# Shaping a nanobody against a putative phosphoglycerate mutase

The most distinctive residue at this site is a helix glutamate that all three CDRs of the starting nanobody reach. It belongs to the target, a putative phosphoglycerate mutase from Brevibacteriaceae. All structures and binding effects here are computed, and none has been tested experimentally.

Target sequence: MTAQTVILWRHGQTTFNNTGKFQGHIDTELDDSGRAQVRRSAPVIASARPVRIVTSDLRRATQTAAALAELVHIEPESDSRLRETAYGKWEGLTRAEVQQRWPDELTSWTGGNDDPTHGGESRRSSATRVADAIKEYIASTAGGTLVVVGHGGSLRGAVGQLLELPLSSWDRFAVPQNSYWAVLEQRRQGLTLTQFNLGPGVVAD

Starting nanobody: QVQLVESGGGLVQPGRSLRLSCAASGYTISTSAMAWYRQAPGKQRELVASIISNGNTYYADSVKGRFTISRDNGKNTVYLQMNSLKPEDTAVYYCNVALKDYWGQGTQVTVSS

Folding the sequences together gives this model.
Amino acid sequence: MTAQTVILWRHGQTTFNNTGKFQGHIDTELDDSGRAQVRRSAPVIASARPVRIVTSDLRRATQTAAALAELVHIEPESDSRLRETAYGKWEGLTRAEVQQRWPDELTSWTGGNDDPTHGGESRRSSATRVADAIKEYIASTAGGTLVVVGHGGSLRGAVGQLLELPLSSWDRFAVPQNSYWAVLEQRRQGLTLTQFNLGPGVVAD
Amino acid sequence: QVQLVESGGGLVQPGRSLRLSCAASGYTISTSAMAWYRQAPGKQRELVASIISNGNTYYADSVKGRFTISRDNGKNTVYLQMNSLKPEDTAVYYCNVALKDYWGQGTQVTVSS
């Protein structure tokens, strides 16, 4: 009746990923490595025969979704609720630059405190909006496989939220690598994470 | 109390049009996903069309290009415009709040010569 499989696909690499900068809502694009990553991932995801593609409206995500759209001939739908966590005054800065300017705030945040002193969003706030969007699309898609293209921090939070895990446990599983994906499936016990951090060629090399 | 009231069904000839309405009370449709389902005799209920809170729409393959879902937030009402109706569109049509499992009583659509 509703979507049975959800693929959560993290966008490919950007220059900010490569240089260790907080991106948040800064509208970065895929770099050359990111474009190559998504070209390798898209055919594997296409083999799951998705019936719908939804994406964050940030360019790094829409460019990632476009690679799949070309293969399966499905127009991606944009939704700003799928954006990365907003990092406010940290956006555009490296971890080292934030450490120099706001050492206590960075230490508190990385230690699990969810108060968004950077002026952006808490982890729970971004996870809630992403999970709520995903639930809406699951309920409004007639069976099959839904692909959601999003961002590392907010997709991890969305997984934690969708699995009803406490916030304190969300850092117990990694952010998926650029252009890697996770799979959730409808099961008797509810939405279930059946595969995590999948990529196009892990075993052969 | 949430109530969904469908209307606009009836008997029509193939190739004609109908417009279904779903008036909601006790629930604000502008902030949620709304859907139309249908159930033909002896078949399972199937999703026909949906509209997401941001306005994105979805259609089952069997109705793409013929049916259009829309909403009027001022009237708190969801519509299904059904053009080029076929006998296989004969069913009871139900309005649904996708995340809340709220359903109307349904409206019969019969497409027959």

Numbering is sequential along each chain, rather than following an antibody scheme. The glutamate is target Glu136, on a helix running through Ser140, flanked by strand residues Arg52 and Glu77 to Asp79. Substitutions are always in the nanobody, and each round is compared with the baseline, the best design so far.

## Round 1: Thr57Pro

Thr57 in CDR2 only grazes target Arg52 and Glu77. Predicted affinity shows a large decline from the baseline.

The variant has no reliable bound model. Proline removes a backbone NH and restricts the chain, which may displace the contacting residues on either side.

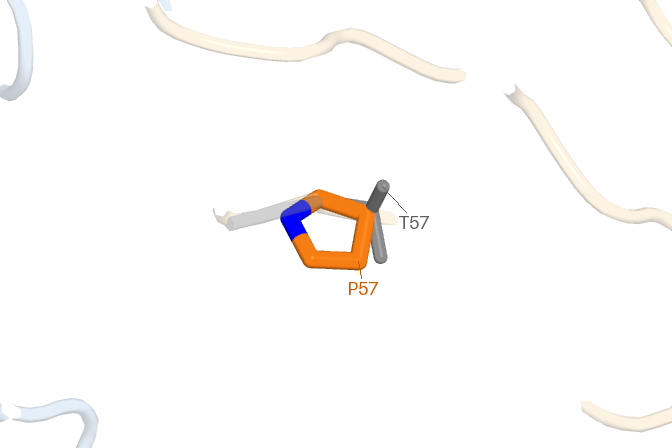
Thr57Pro, with the old side chain gray and the new one orange; target residues, blue in these close-ups, are too distant to appear here. In every panel, a dashed line is a polar contact in that particular model; a bond that most other predictions lack is treated as absent in the text.

## Round 2: Ile52Ser + Tyr58Phe

In CDR2, Ile52 rests against target Tyr137, and Tyr58 against target Arg52, Thr141 and Ala142. With both replaced, the modelled grip is much looser.

No convincing complex emerges. Serine gives up a hydrophobic contact surface and phenylalanine loses a hydroxyl; either could be responsible.

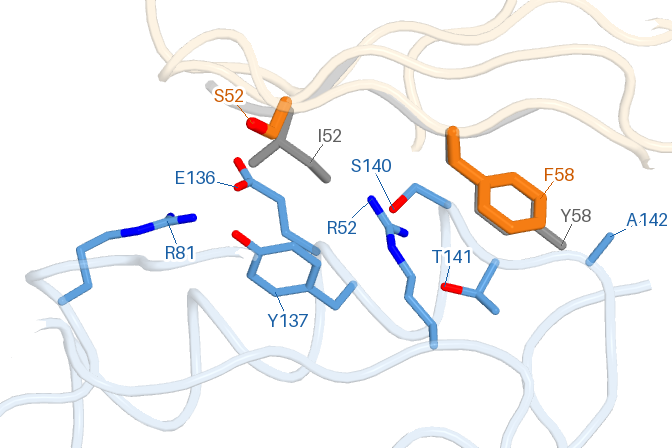
Ile52Ser + Tyr58Phe overlaid on the baseline pose, near target Arg52, Tyr137, Thr141 and Ala142.

## Round 3: Ser53Asp + Ala98Met

Ser53 in CDR2 hydrogen-bonds to target Arg81 and Glu136, while Ala98 in CDR3 sits against target Ala139. In silico, the pair should lower affinity sharply.

The binding mode becomes uncertain. Aspartate might suit the arginine but repel the glutamate, and methionine may not fit where alanine does.

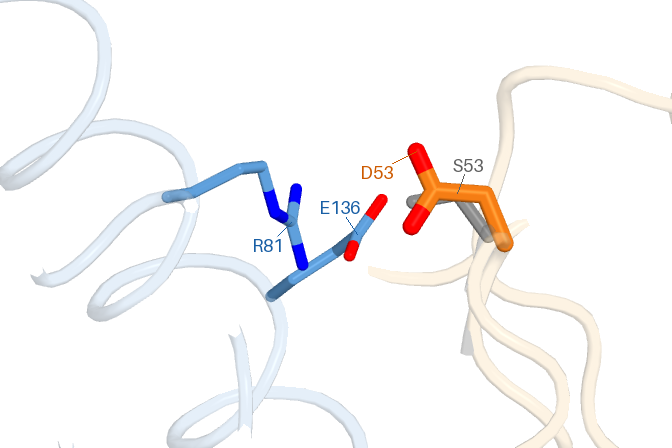
Ser53Asp overlaid on the baseline pose, beside target Arg81 and Glu136.

## Round 4: Thr31Ser

Thr31 in CDR1 just brushes target Glu136. Predicted affinity shows no real departure from the baseline.

Serine makes the same faint contact, suggesting that the methyl group contributes little. Thr31 stays.

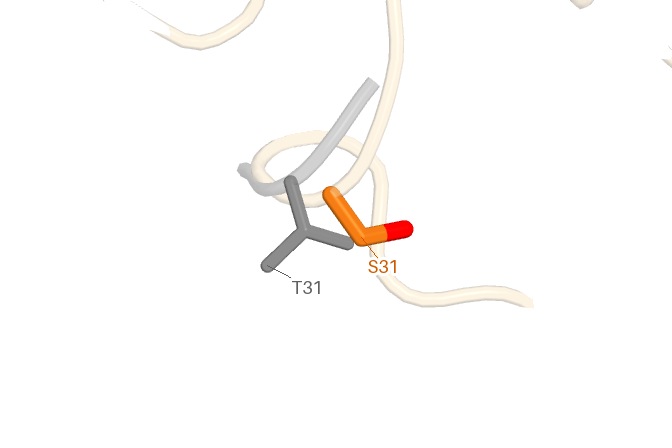
Thr31Ser, with no target residue near enough to draw.

## Round 5: Ser32Tyr + Leu99Phe

Ser32 in CDR1 lies at the fringe of target Glu136, and Leu99 in CDR3 leans on target Lys135 and Glu136. These substitutions greatly loosen the computed grip.

The nanobody has no dependable placement. One or both new rings may crowd the charged face of the helix.

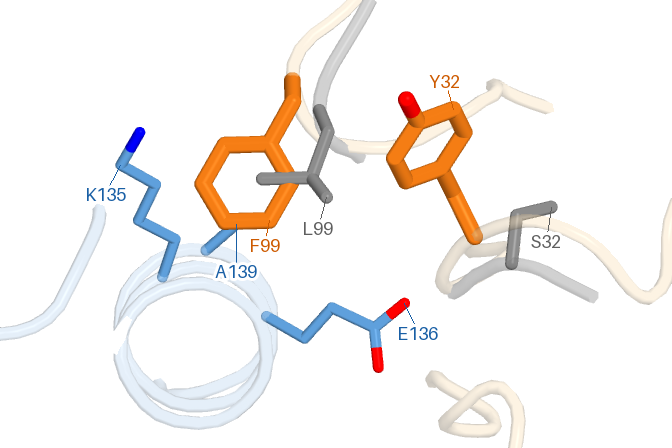
Ser32Tyr + Leu99Phe near target Lys135, Glu136 and Ala139.

## Round 6: Ile52Thr + Asn56Arg

Ile52 contacts target Tyr137. Asn56, also in CDR2, lies against target Glu77 and hydrogen-bonds to Tyr137 and the Ser78 backbone. In silico, this combination should weaken binding severely.

No credible pose is found. Despite the nearby acids, arginine probably cannot reproduce the short amide's bonds, and threonine also makes position 52 more polar.

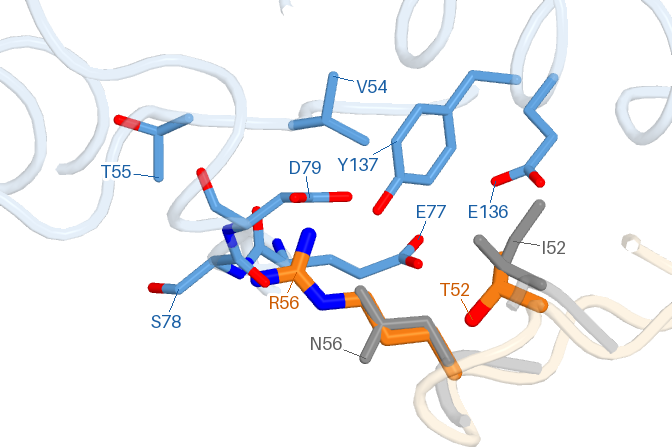
Ile52Thr + Asn56Arg overlaid on the baseline pose, near target Glu77, Ser78, Asp79 and Tyr137.

## Round 7: Thr57Glu + Tyr58Asn

Thr57 skims target Arg52 and Glu77, while Tyr58 covers target Arg52, Thr141 and Ala142. Predicted affinity improves over the baseline, and both substitutions carry forward.

Glu57 remains peripheral, and Asn58 keeps only the packing against target Arg52. These contacts do not explain the gain, and neither substitution can be credited alone.

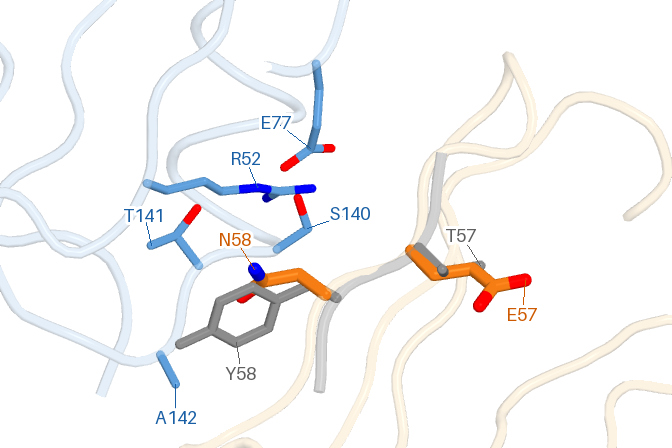
Thr57Glu + Tyr58Asn with target Arg52, Glu77, Ser140, Thr141 and Ala142.

## Round 8: Ile52Val

In the new baseline, Ile52 packs against target Glu136 and Tyr137. Valine tightens the modelled grip and is kept.

Val52 holds both contacts, and nanobody Asn54 gains a hydrogen bond to the target's Ser78 backbone. Removing one carbon while staying branched and hydrophobic may let CDR2 settle closer.

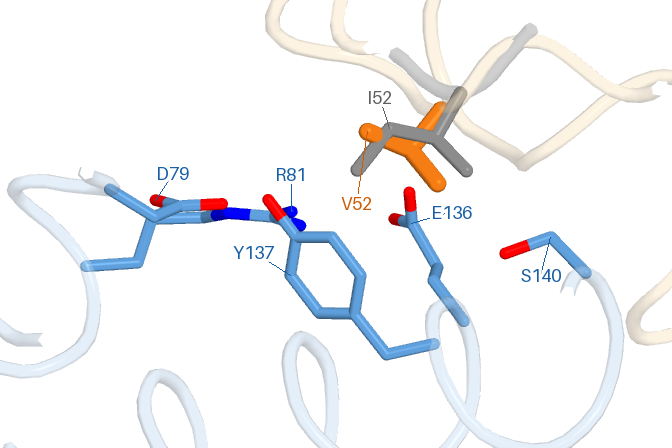
Ile52Val beside target Glu136 and Tyr137, with Asp79, Arg81 and Ser140 nearby.

## Round 9: Glu57Gln

Glu57 has only glancing contact with target Arg52 and Glu77. In silico, glutamine should leave affinity about the same.

Gln57 is equally peripheral, so the negative charge seems to matter little. The baseline retains Glu57.

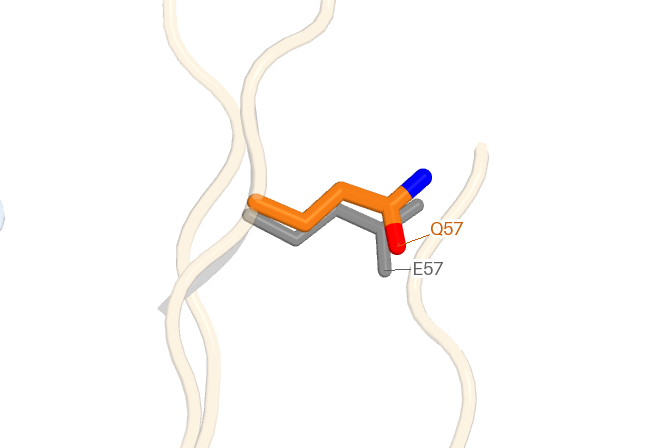
Glu57Gln, with no target residue within drawing range.

## Round 10: Thr31Tyr + Leu99Lys

Thr31 is marginal to target Glu136, while Leu99 packs against target Lys135 and Glu136. Predicted affinity falls far below the baseline.

The complex cannot be modelled with confidence. The new lysine could be repelled by target Lys135, or tyrosine could be too bulky for CDR1.

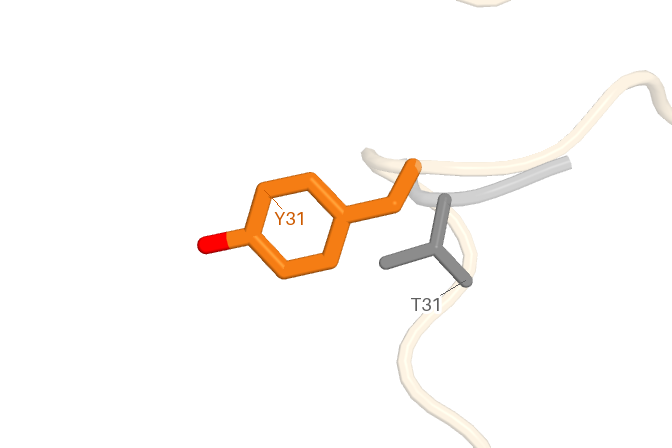
Thr31Tyr overlaid on the baseline pose, with no target residue close enough to show.

## Round 11: Ser53His + Asn56Tyr

Ser53 hydrogen-bonds to target Arg81 and Glu136, now reaching the latter through its own backbone too. Asn56 touches target Glu77 and bonds to Ser78 and Tyr137. Exchanging both leaves the computed grip far weaker.

There is no trustworthy pose. Rings probably cannot match the hydrogen-bond geometry of these short side chains, though their separate effects are unknown.

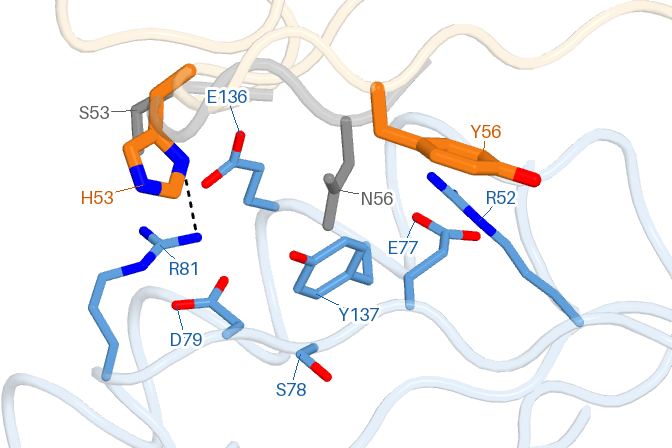
Ser53His + Asn56Tyr among target Glu77, Ser78, Arg81, Glu136 and Tyr137.

## Round 12: Val52Tyr + Asn58Trp

Val52 sits against target Glu136 and Tyr137. Asn58 contacts target Arg52 and, in this baseline, hydrogen-bonds to the Ser140 backbone. In silico, the pair should reduce affinity drastically.

No clear binding mode survives. Tyrosine likely overfills the space valine occupies, and tryptophan may cost the backbone bond.

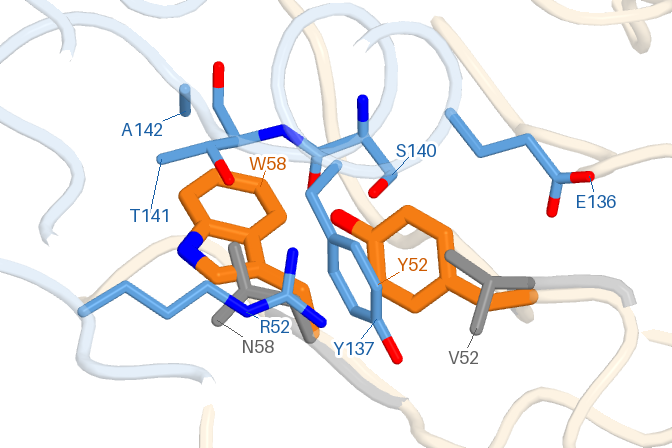
Val52Tyr + Asn58Trp overlaid on the baseline pose, near target Arg52, Glu136, Tyr137 and Ser140.

## Round 13: Ser53Asp + Asn54Ser

Ser53 bridges target Arg81 and Glu136. Its CDR2 neighbour Asn54 hydrogen-bonds to target Asp79, Tyr137 and the Ser78 backbone. Predicted affinity declines steeply from the baseline.

The pose is unresolved. Ser53Asp has now appeared in two losing pairs, which fits repulsion from target Glu136 without isolating it.

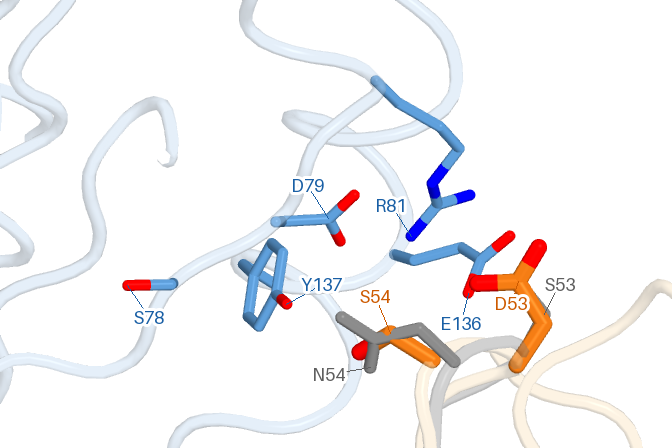
Ser53Asp + Asn54Ser overlaid on the baseline pose, near target Ser78, Asp79, Arg81, Glu136 and Tyr137.

## Round 14: Ser50Arg + Asn58Tyr

Ser50 in CDR2 nestles against target Ser140 and bonds to its backbone. Asn58 bonds to that backbone too and touches target Arg52. The modelled grip loosens greatly with these substitutions.

No reliable complex forms in the model. The starting design accommodates Tyr58, so arginine crowding the helix end is the likelier cause.

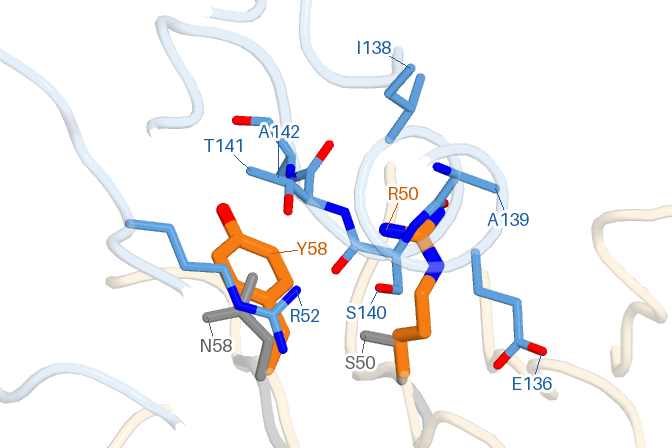
Ser50Arg + Asn58Tyr overlaid on the baseline pose, near target Arg52, Ser140, Thr141 and Ala142.

## Round 15: Asn54Val + Leu99Ala

Asn54 hydrogen-bonds to target Ser78, Asp79 and Tyr137, and Leu99 rests on target Lys135 and Glu136. In silico, the pair should raise affinity, and it becomes the baseline.

Val54 packs against target Asp79 and Arg81, while Ala99 only brushes target Lys135 and Ala139. Asparagine's bonds may scarcely repay the cost of shedding water, or a smaller residue 99 may ease crowding. The round cannot separate these possibilities.

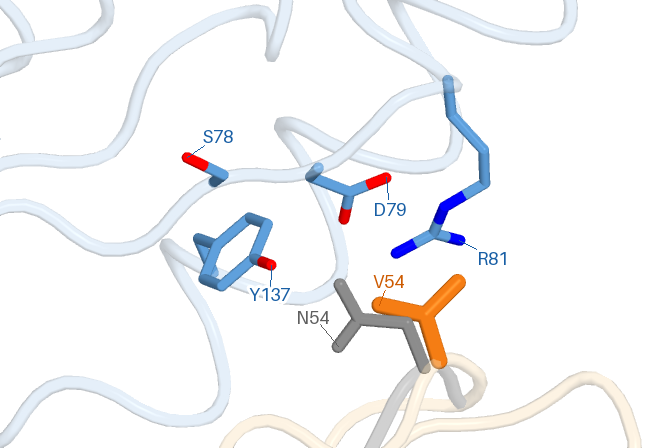
Asn54Val beside target Ser78, Asp79, Arg81 and Tyr137.

## Round 16: Val52Met

Val52 contacts target Glu136 and Tyr137. With methionine, predicted affinity drops far below the baseline.

Met52 retains only Tyr137. Nanobody Ser50 also loses its packing on target Ser140, and Ser53 its backbone bond to target Glu136. The longer side chain appears to prop CDR2 away from the helix.

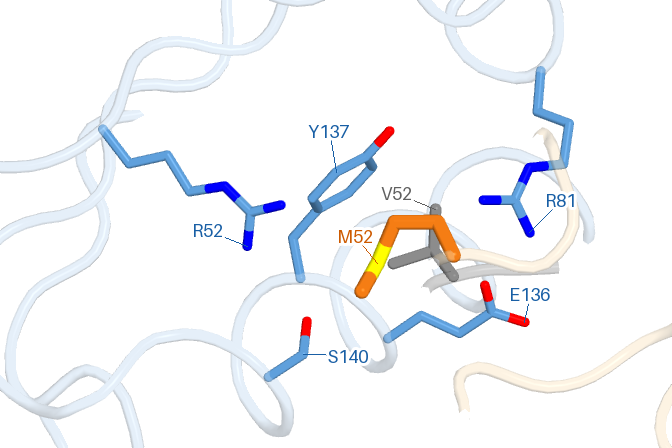
Val52Met with target Arg52, Arg81, Glu136, Tyr137 and Ser140.

## The best design

The round 15 design is best overall, carrying Ile52Val + Asn54Val + Thr57Glu + Tyr58Asn + Leu99Ala. Its interface is modelled confidently, and it is predicted to bind far better than the start.

Final nanobody: QVQLVESGGGLVQPGRSLRLSCAASGYTISTSAMAWYRQAPGKQRELVASIVSVGNENYADSVKGRFTISRDNGKNTVYLQMNSLKPEDTAVYYCNVAAKDYWGQGTQVTVSS

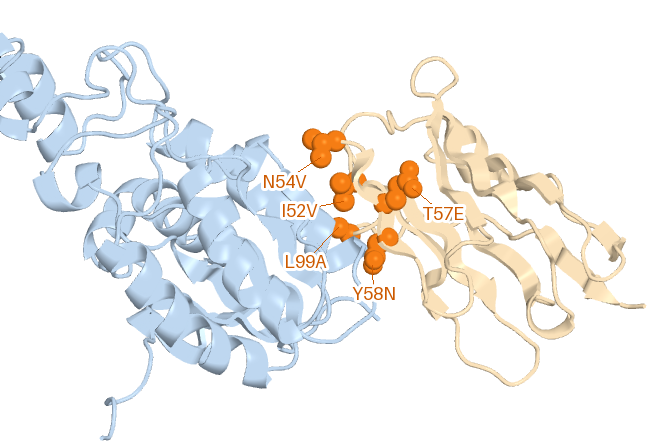
The final complex, with the target pale blue, the nanobody pale orange and the changed side chains as orange spheres.

## What this target wants

The predictions favor a compact CDR2 close against the helix and adjoining strand. The clearest preference is at nanobody position 52, where valine suits target Glu136 and Tyr137 better than isoleucine or methionine.

Short polar nanobody residues supply the hydrogen bonds: Ser50 and Asn58 to the target's Ser140 backbone, Ser53 to Arg81 and Glu136, and Asn56 to Ser78 and Tyr137. Nanobody Ala33, Ala98 and framework Leu47 add packing on target Glu136, Ala139 and Ser140 to Ala142, respectively. Val54 with Ala99, and Glu57 with Asn58, are favored as pairs.

The models tolerate serine at nanobody position 31 and glutamine at 57, but disfavor proline at 57 and a long side chain at 52. They also argue against aspartate at 53, and against adding rings or long basic side chains around the interface, although that evidence comes only from paired substitutions.